Nanobody mutations against a Synechococcus DUF1416 domain-containing protein

The site on this DUF1416 domain-containing protein, from an unclassified Synechococcus, posed a problem of mixed chemistry. Its strands and loops set hydrophobic side chains among amides and arginines, so a binder had to cover the greasy surface without stranding polar groups away from water. All structures and binding effects were computed, not measured.

Target sequence: MIPMKKILQLSVTHFISTGLHSLWIGGVIVLFNTPLSAQVVQGQVIKGGRPVRGVPTRILTVDGAETVAGPSYTNSMGLYYFSSVRAGKWKLRIDGPDGVRQQEINVKSPATNIPPIDIENR

Starting nanobody: QVQLQESGGGLVQAGGSLRLSCAASGYTVSDYPNGWYRQAPGKEREFVAAIGYYRFTAYADSVKGRFTISRDNAKNTVYLQMNSLKPEDTAVYYCAAESVGPYDKEYWGQGTQVTVSS

Predicted structure:
Amino acid sequence: MIPMKKILQLSVTHFISTGLHSLWIGGVIVLFNTPLSAQVVQGQVIKGGRPVRGVPTRILTVDGAETVAGPSYTNSMGLYYFSSVRAGKWKLRIDGPDGVRQQEINVKSPATNIPPIDIENR
Amino acid sequence: QVQLQESGGGLVQAGGSLRLSCAASGYTVSDYPNGWYRQAPGKEREFVAAIGYYRFTAYADSVKGRFTISRDNAKNTVYLQMNSLKPEDTAVYYCAAESVGPYDKEYWGQGTQVTVSS
Repeated sequence: MIPMKKILQLSVTHFISTGLHSLWIGGVIVLFNTPLSAQVVQGQVIKGGRPVRGVPTRILTVDGAETVAGPSYTNSMGLYYFSSVRAGKWKLRIDGPDGVRQQEINVKSPATNIPPIDIENR
Repeated sequence: QVQLQESGGGLVQAGGSLRLSCAASGYTVSDYPNGWYRQAPGKEREFVAAIGYYRFTAYADSVKGRFTISRDNAKNTVYLQMNSLKPEDTAVYYCAAESVGPYDKEYWGQGTQVTVSS
């Protein structure tokens, strides 16, 4: 078992920058930190009902000024995936063949599954 | 090294149901997105369904509400439950596994025939 003073010191540091979780094991409480920057974002890009391969996707700040994740290129199923996004509000950018699409997203723990985005039907 | 083997295809009457299985070896099905495609004679292969991480699923419009993709991690197997089958669902069904990203890592099964008679 990790000494309690070391556990408390880690928890304080991680509590400011990460979510705090606890686990009950046989009458002992063990504190675990989940980094806020480790959230998953995933979804599908389609066009006219068909998945689109090779589409660059990115996570931007809400004002669109900075890229914070990506590019993630869609696979043959039209799927994009980001493994480590901070919880909160962001903007999803999709560089489709006919133009760029952006939409606000709200990233939540542990994963945010974005509904299919049809780049033909805006 | 990676192998995908489909099973469960066959002949079924319209309105019937069928369950396809995709047994995987050489990787763990929960580590990759998995999907089903189909190809009818004289047609292009088309997307049917995908299952990703954290219970993410996606379906082609033509099968939504009738087909369900799932996986069983203990059996390392992906399933496609097909209900309310139509003659238009007749095709060879392929399962696939494909990473997301710039890497060309995709794996395909050999396919299983599904025939829906009217």

Numbering ran sequentially along each chain, not by an antibody scheme. At the start, the nanobody's CDR2 lay around target Gln42, its framework met target Met77, and its acidic CDR3 side chains paired with target Arg53. Each design carried two nanobody mutations and was compared with the parent sequence, the best one up to that point.

1. Asn34 to Glu in CDR1, with Tyr53 to His in CDR2, left predicted binding about the same. Position 34 only grazed target Met77 either way. Histidine, also flat and aromatic, kept tyrosine's contact with target Tyr81 and the backbone hydrogen bond to target Gln42. The parent sequence stayed.

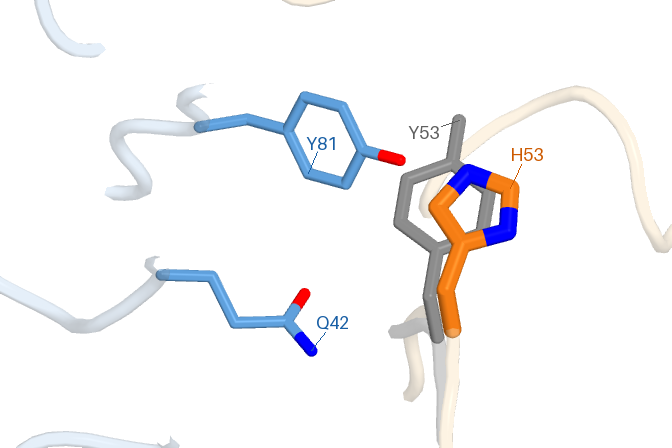
Tyr53 to His beside target Gln42 and Tyr81, with the old side chain gray, the new one orange and target residues blue. Only one of the repeated predictions is pictured each time, with dashes for its possible hydrogen bonds; a bond that most other predictions lack is treated as absent in the text.

2. With Ser99 to Asp and Val100 to Ile in CDR3, the design ranked about level and was not adopted. Position 99 still only brushed target Asn75, and the larger isoleucine covered the same target Leu79, Tyr80 and Tyr81 as valine. A new salt bridge from framework Glu44 to target Arg50 brought no net gain.

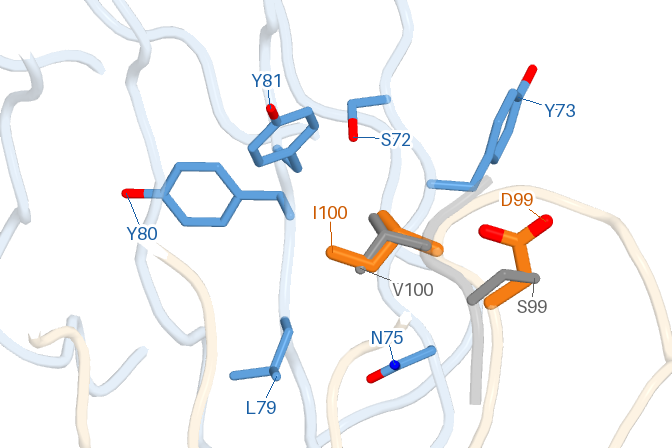
Val100 to Ile and Ser99 to Asp, with target Asn75, Leu79, Tyr80 and Tyr81.

3. Asn34 to Met and Phe56 to Ala in CDR2 were predicted to impair binding severely, leaving no reliable pose. Phe56 had rested against target Gln42, Gly43, Leu79 and Asn113, a surface that a methyl group could hardly cover. That loss seemed the likelier cause, since Asn34 had made little contact.

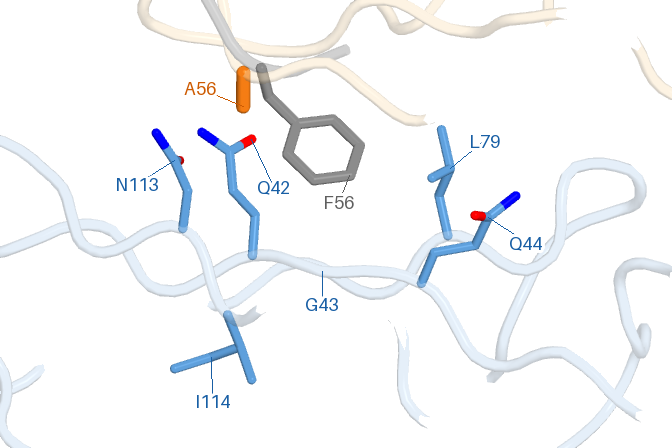
Phe56 to Ala, with target Gln42, Gly43, Leu79 and Asn113.

4. Gly52 to Asp and Phe56 to Trp, both in CDR2, ranked far worse. The complex could not be modelled with confidence. Gly52 had just reached target Gln42, and a carboxylate there may have been costly to shield from water, while the larger indole may have crowded Phe56's site.

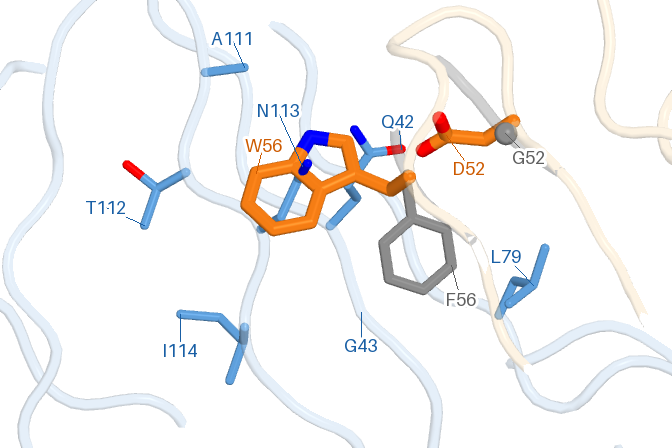
Phe56 to Trp and Gly52 to Asp, laid onto the earlier pose, with target Gln42, Gly43, Leu79 and Asn113.

5. The modelled interaction became much weaker with Ala50 to Tyr in CDR2 and Glu106 to Ala in CDR3. Tyrosine added target Gln44 and Leu79 to alanine's contact with Met77. However, binder Phe47 lost target Met77, Phe56 lost target Leu79, and Tyr54 lost its backbone bond to target Asn113, suggesting that the ring displaced its neighbors. Ala106 also gave up the salt bridge to target Arg53.

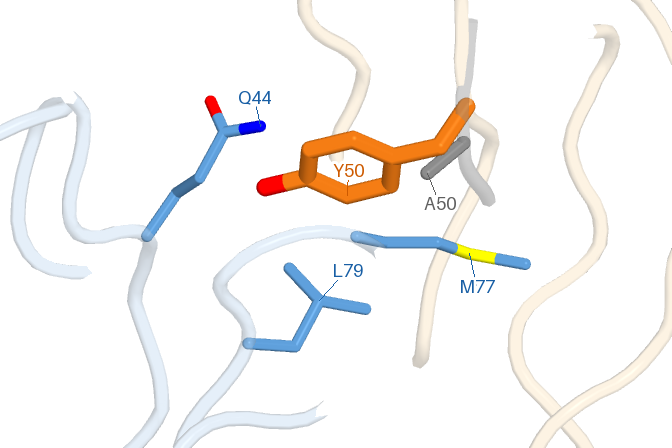
Ala50 to Tyr, with target Gln44, Met77 and Leu79.

6. Gly52 to Leu with Ser99 to Pro was predicted to bind better. Where glycine had offered no side chain, leucine lay against target Gln42 and Leu79, plausibly filling a gap with nonpolar surface. Proline, like serine, only skimmed target Asn75, so the contacts pointed to leucine, though it was not tested alone. This became the parent sequence.

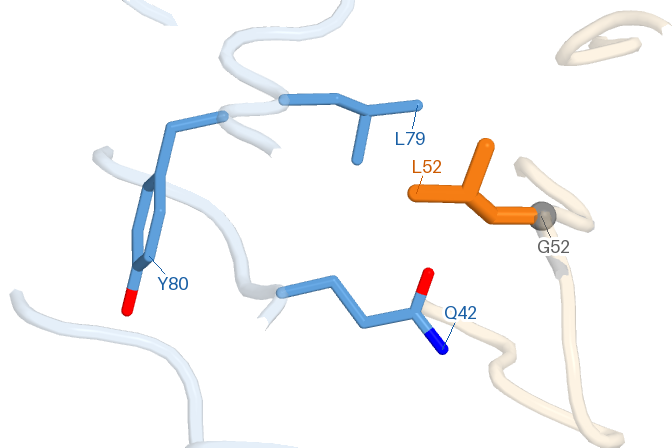
Gly52 to Leu, with the old binder laid onto the new pose, beside target Gln42, Leu79 and Tyr80.

7. Pro33 to Ala in CDR1 and Pro99 to Gly were computed to be favorable. Alanine traded proline's packing against target Leu79 for light contact with Asn75, Met77 and Leu79. Gly99 gained a backbone hydrogen bond to target Asn75, perhaps because glycine restored an amide NH and allowed conformations closed to proline. Both mutations joined Leu52 in the new parent sequence.

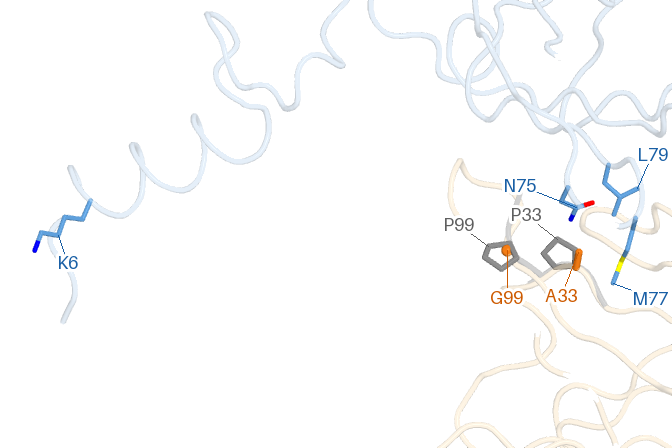
Pro33 to Ala and Pro99 to Gly, with target Asn75, Met77 and Leu79.

8. Ala33 to Met, with Glu98 to Arg in CDR3, was predicted to bind far worse. Glu98 had hydrogen-bonded to both the backbone and side chain of target Ser76, whereas arginine, a donor replacing an acceptor, kept only the contact with Asn75. Methionine's packing against target Leu79 and Tyr81, and a bond gained from framework Tyr37 to the target Met77 backbone, did not rescue the design.

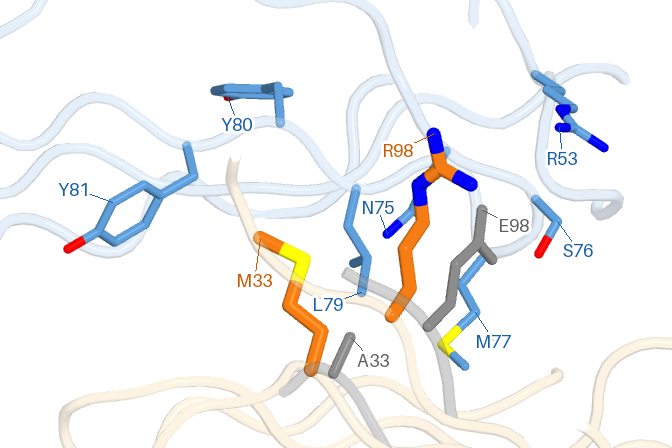
Glu98 to Arg and Ala33 to Met, with target Asn75, Ser76, Leu79 and Tyr81.

9. Ala50 to Gln and Tyr53 to Gln ranked far worse and yielded no dependable pose. A longer, polar side chain may have fitted poorly where Ala50 had met target Met77, and position 53 no longer offered a ring to target Tyr81.

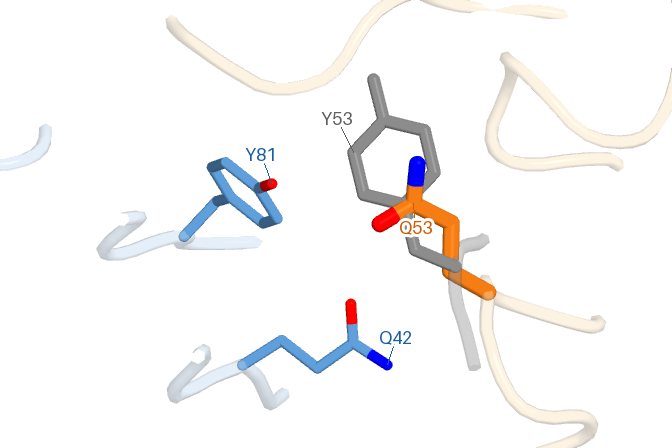
Tyr53 to Gln, with target Gln42 and Tyr81.

10. For Phe56 to Arg with Gly99 to Thr, the computed effect was strongly unfavorable. With no credible pose, the causes could only be inferred. A flexible cation replaced the ring beside target Gly43 and Leu79, and branched threonine may have hindered the backbone's approach to target Asn75.

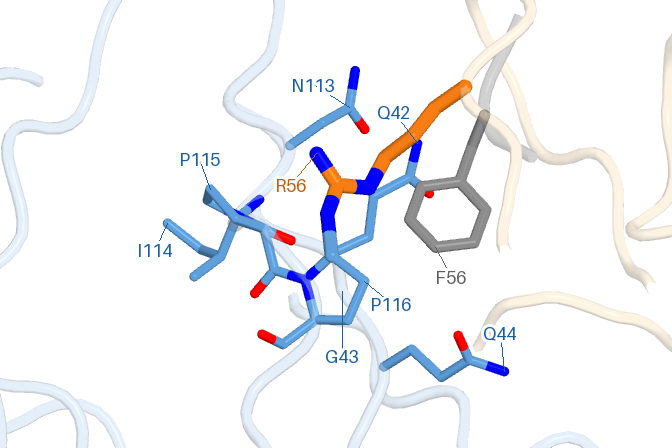
Phe56 to Arg, with target Gln42, Gly43, Gln44 and Asn113.

11. Tyr53 to Asn and Phe56 to Trp weakened the modelled interaction. Asparagine kept the backbone bond to target Gln42 but lost Tyr81. Tryptophan additionally reached target Gln44 and hydrogen-bonded to the Ile114 backbone, yet the pose shifted and binder Ala50 left target Met77.

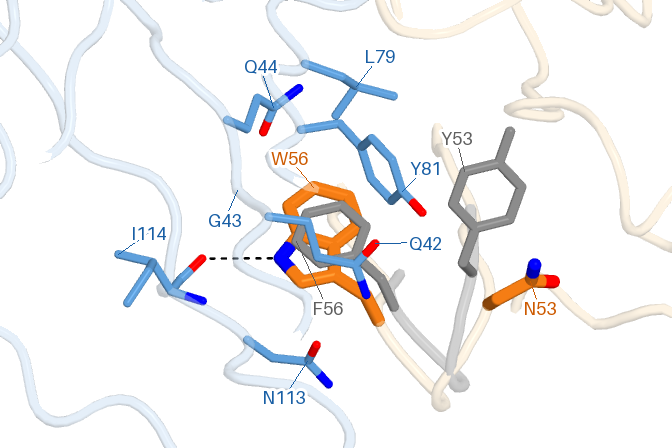
Phe56 to Trp and Tyr53 to Asn, with target Gln42, Gln44, Tyr81 and Ile114.

12. Gly35 to Asn in CDR1, with Gly99 to Arg, was predicted to impair binding greatly. Asparagine pressed against target Met77, which glycine had scarcely reached, and binder Val100 gained target Leu79 and Tyr80. But Arg99 lost the bond to target Asn75 and found no stable partner, while Glu98 stopped packing against target Ser76. CDR3 had apparently been unseated.

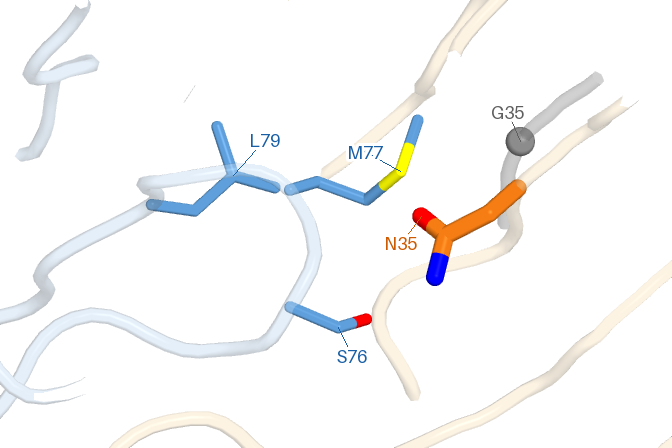
Gly35 to Asn, with target Ser76, Met77 and Leu79.

13. Ala33 to Tyr and Leu52 to Asn ranked far worse, and no trustworthy pose emerged. Asparagine resembled leucine in size but would have put a polar amide against target Leu79. Tyrosine may have been too bulky for alanine's place beside target Asn75 and Met77.

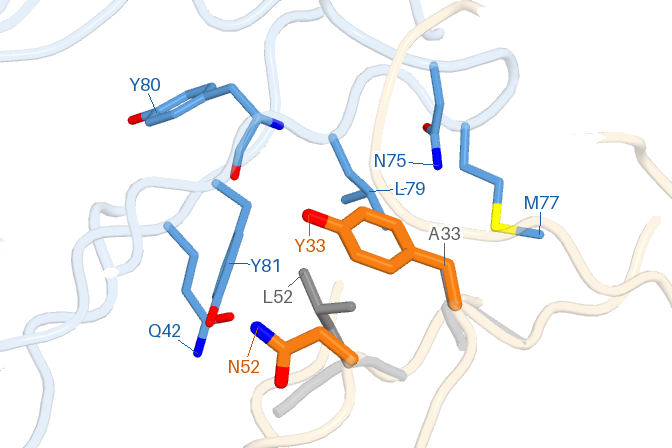
Ala33 to Tyr and Leu52 to Asn, laid onto the earlier pose, with target Gln42, Asn75, Met77 and Leu79.

14. The design with Tyr53 to Arg and Phe56 to Tyr was predicted to bind worse. Tyr56 kept phenylalanine's contacts and added a hydrogen bond to the target Gln44 backbone. Binder Arg53 held the backbone bond to target Gln42 but, like asparagine earlier, lost Tyr81, again suggesting that a ring mattered there.

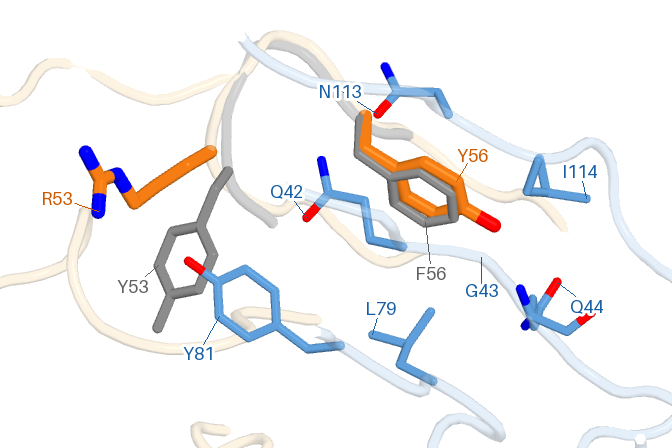
Phe56 to Tyr and Tyr53 to Arg, with target Gln42, Gln44 and Tyr81.

15. Gly35 to Asp and Phe56 to Leu were computed to be highly unfavorable, with the pose left uncertain. Aspartate would have brought a charge beside nonpolar target Met77, and leucine, though hydrophobic, lacked the flat face that had covered target Gln42 and Gly43. Either could have been responsible.

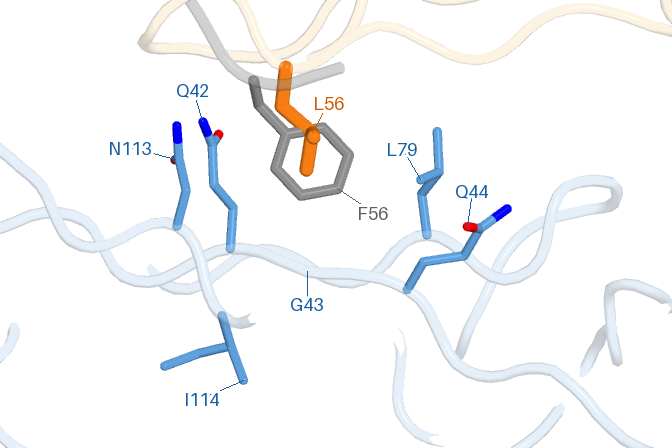
Phe56 to Leu, with target Gln42, Gly43, Leu79 and Asn113.

16. With Leu52 to Met and Phe56 to Trp, the modelled interaction got weaker. Methionine kept leucine's contacts and added target Gly43, while tryptophan extended to target Gln44, Ile114 and Pro116. Binder Asp31 and Tyr53 also picked up target Pro3 and Met4, respectively. As in design 11, however, Ala50 lost target Met77, hinting that the indole gained its reach at the expense of fit elsewhere.

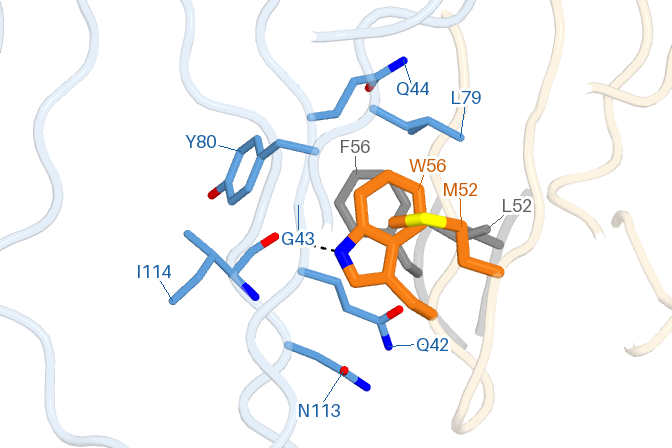
Phe56 to Trp and Leu52 to Met, with target Gln42, Gly43, Gln44, Leu79 and Ile114.

17. Leu52 to Pro and Tyr54 to Phe, both in CDR2, ranked far worse. Proline kept target Leu79 but lost Gln42. Phe54 kept target Ala111, lost Val40, Pro110 and the backbone bond to Asn113, and took over Tyr53's backbone bond to target Gln42. Proline's constrained backbone may have reshaped the loop.

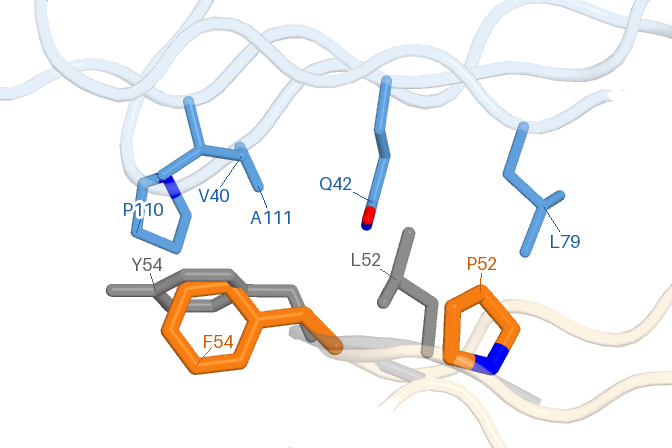
Tyr54 to Phe and Leu52 to Pro, with target Val40, Gln42, Leu79, Pro110 and Ala111.

18. Leu52 to Trp with Tyr54 to Phe was predicted to bind worse. Tryptophan left target Gln42 and lay along Leu79, Tyr80 and Tyr81. Phe54 this time retained target Val40, Pro110 and Ala111, which implicated proline in the previous rearrangement, but the backbone bond to target Asn113 was again missing.

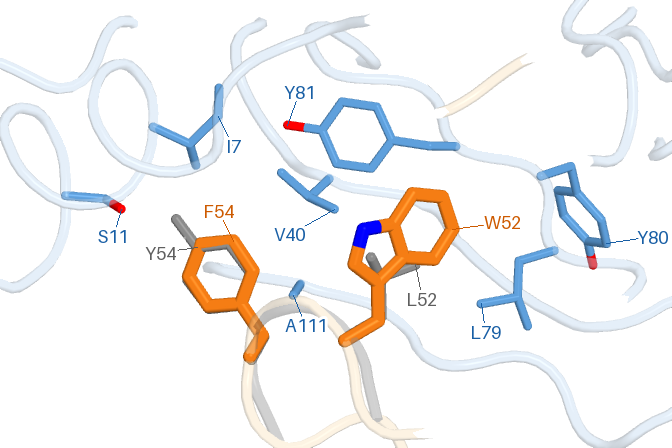
Tyr54 to Phe and Leu52 to Trp, with the old binder laid onto the new pose, beside target Val40, Leu79, Tyr80, Tyr81 and Ala111.

Design 7 was the best overall. It carried Pro33 to Ala, Gly52 to Leu and Ser99 to Gly, had a confidently modelled interface, and was predicted to bind far better than the starting nanobody.

Final sequence: QVQLQESGGGLVQAGGSLRLSCAASGYTVSDYANGWYRQAPGKEREFVAAILYYRFTAYADSVKGRFTISRDNAKNTVYLQMNSLKPEDTAVYYCAAEGVGPYDKEYWGQGTQVTVSS

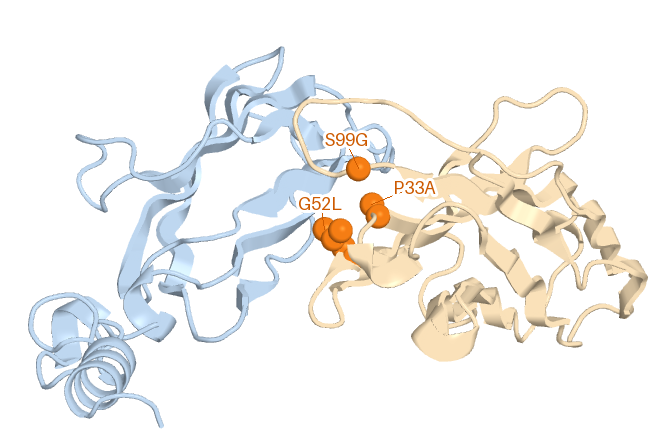
The whole final complex, with the target pale blue, the binder pale orange and side chains differing from the start as orange spheres.

Because mutations came in pairs, preferences at single positions remained inferences. In CDR2, the predictions favored a medium-sized hydrophobe, Leu52, against target Gln42 and Leu79, and a ring at position 53, tyrosine or histidine, against target Tyr81. They also favored keeping Tyr54 by target Val40, Pro110 and Ala111, and Phe56 over target Gln42, Gly43, Leu79 and Asn113. Around target Met77, framework Tyr37 and Phe47 supplied the packing, with small residues preferred at binder positions 33, 35 and 50. In CDR3, the favored set was Glu98 accepting hydrogen bonds from target Ser76, Gly99 offering its backbone to target Asn75, nonpolar Val100 against target Tyr81, and Glu106 paired with target Arg53.

The predictions argued against bulk or charge near target Met77, polar residues or proline at binder position 52, arginine at 98 or 99, and every tested replacement for Phe56. Larger side chains often touched more of the target, but repeatedly ranked worse when established contacts were lost alongside.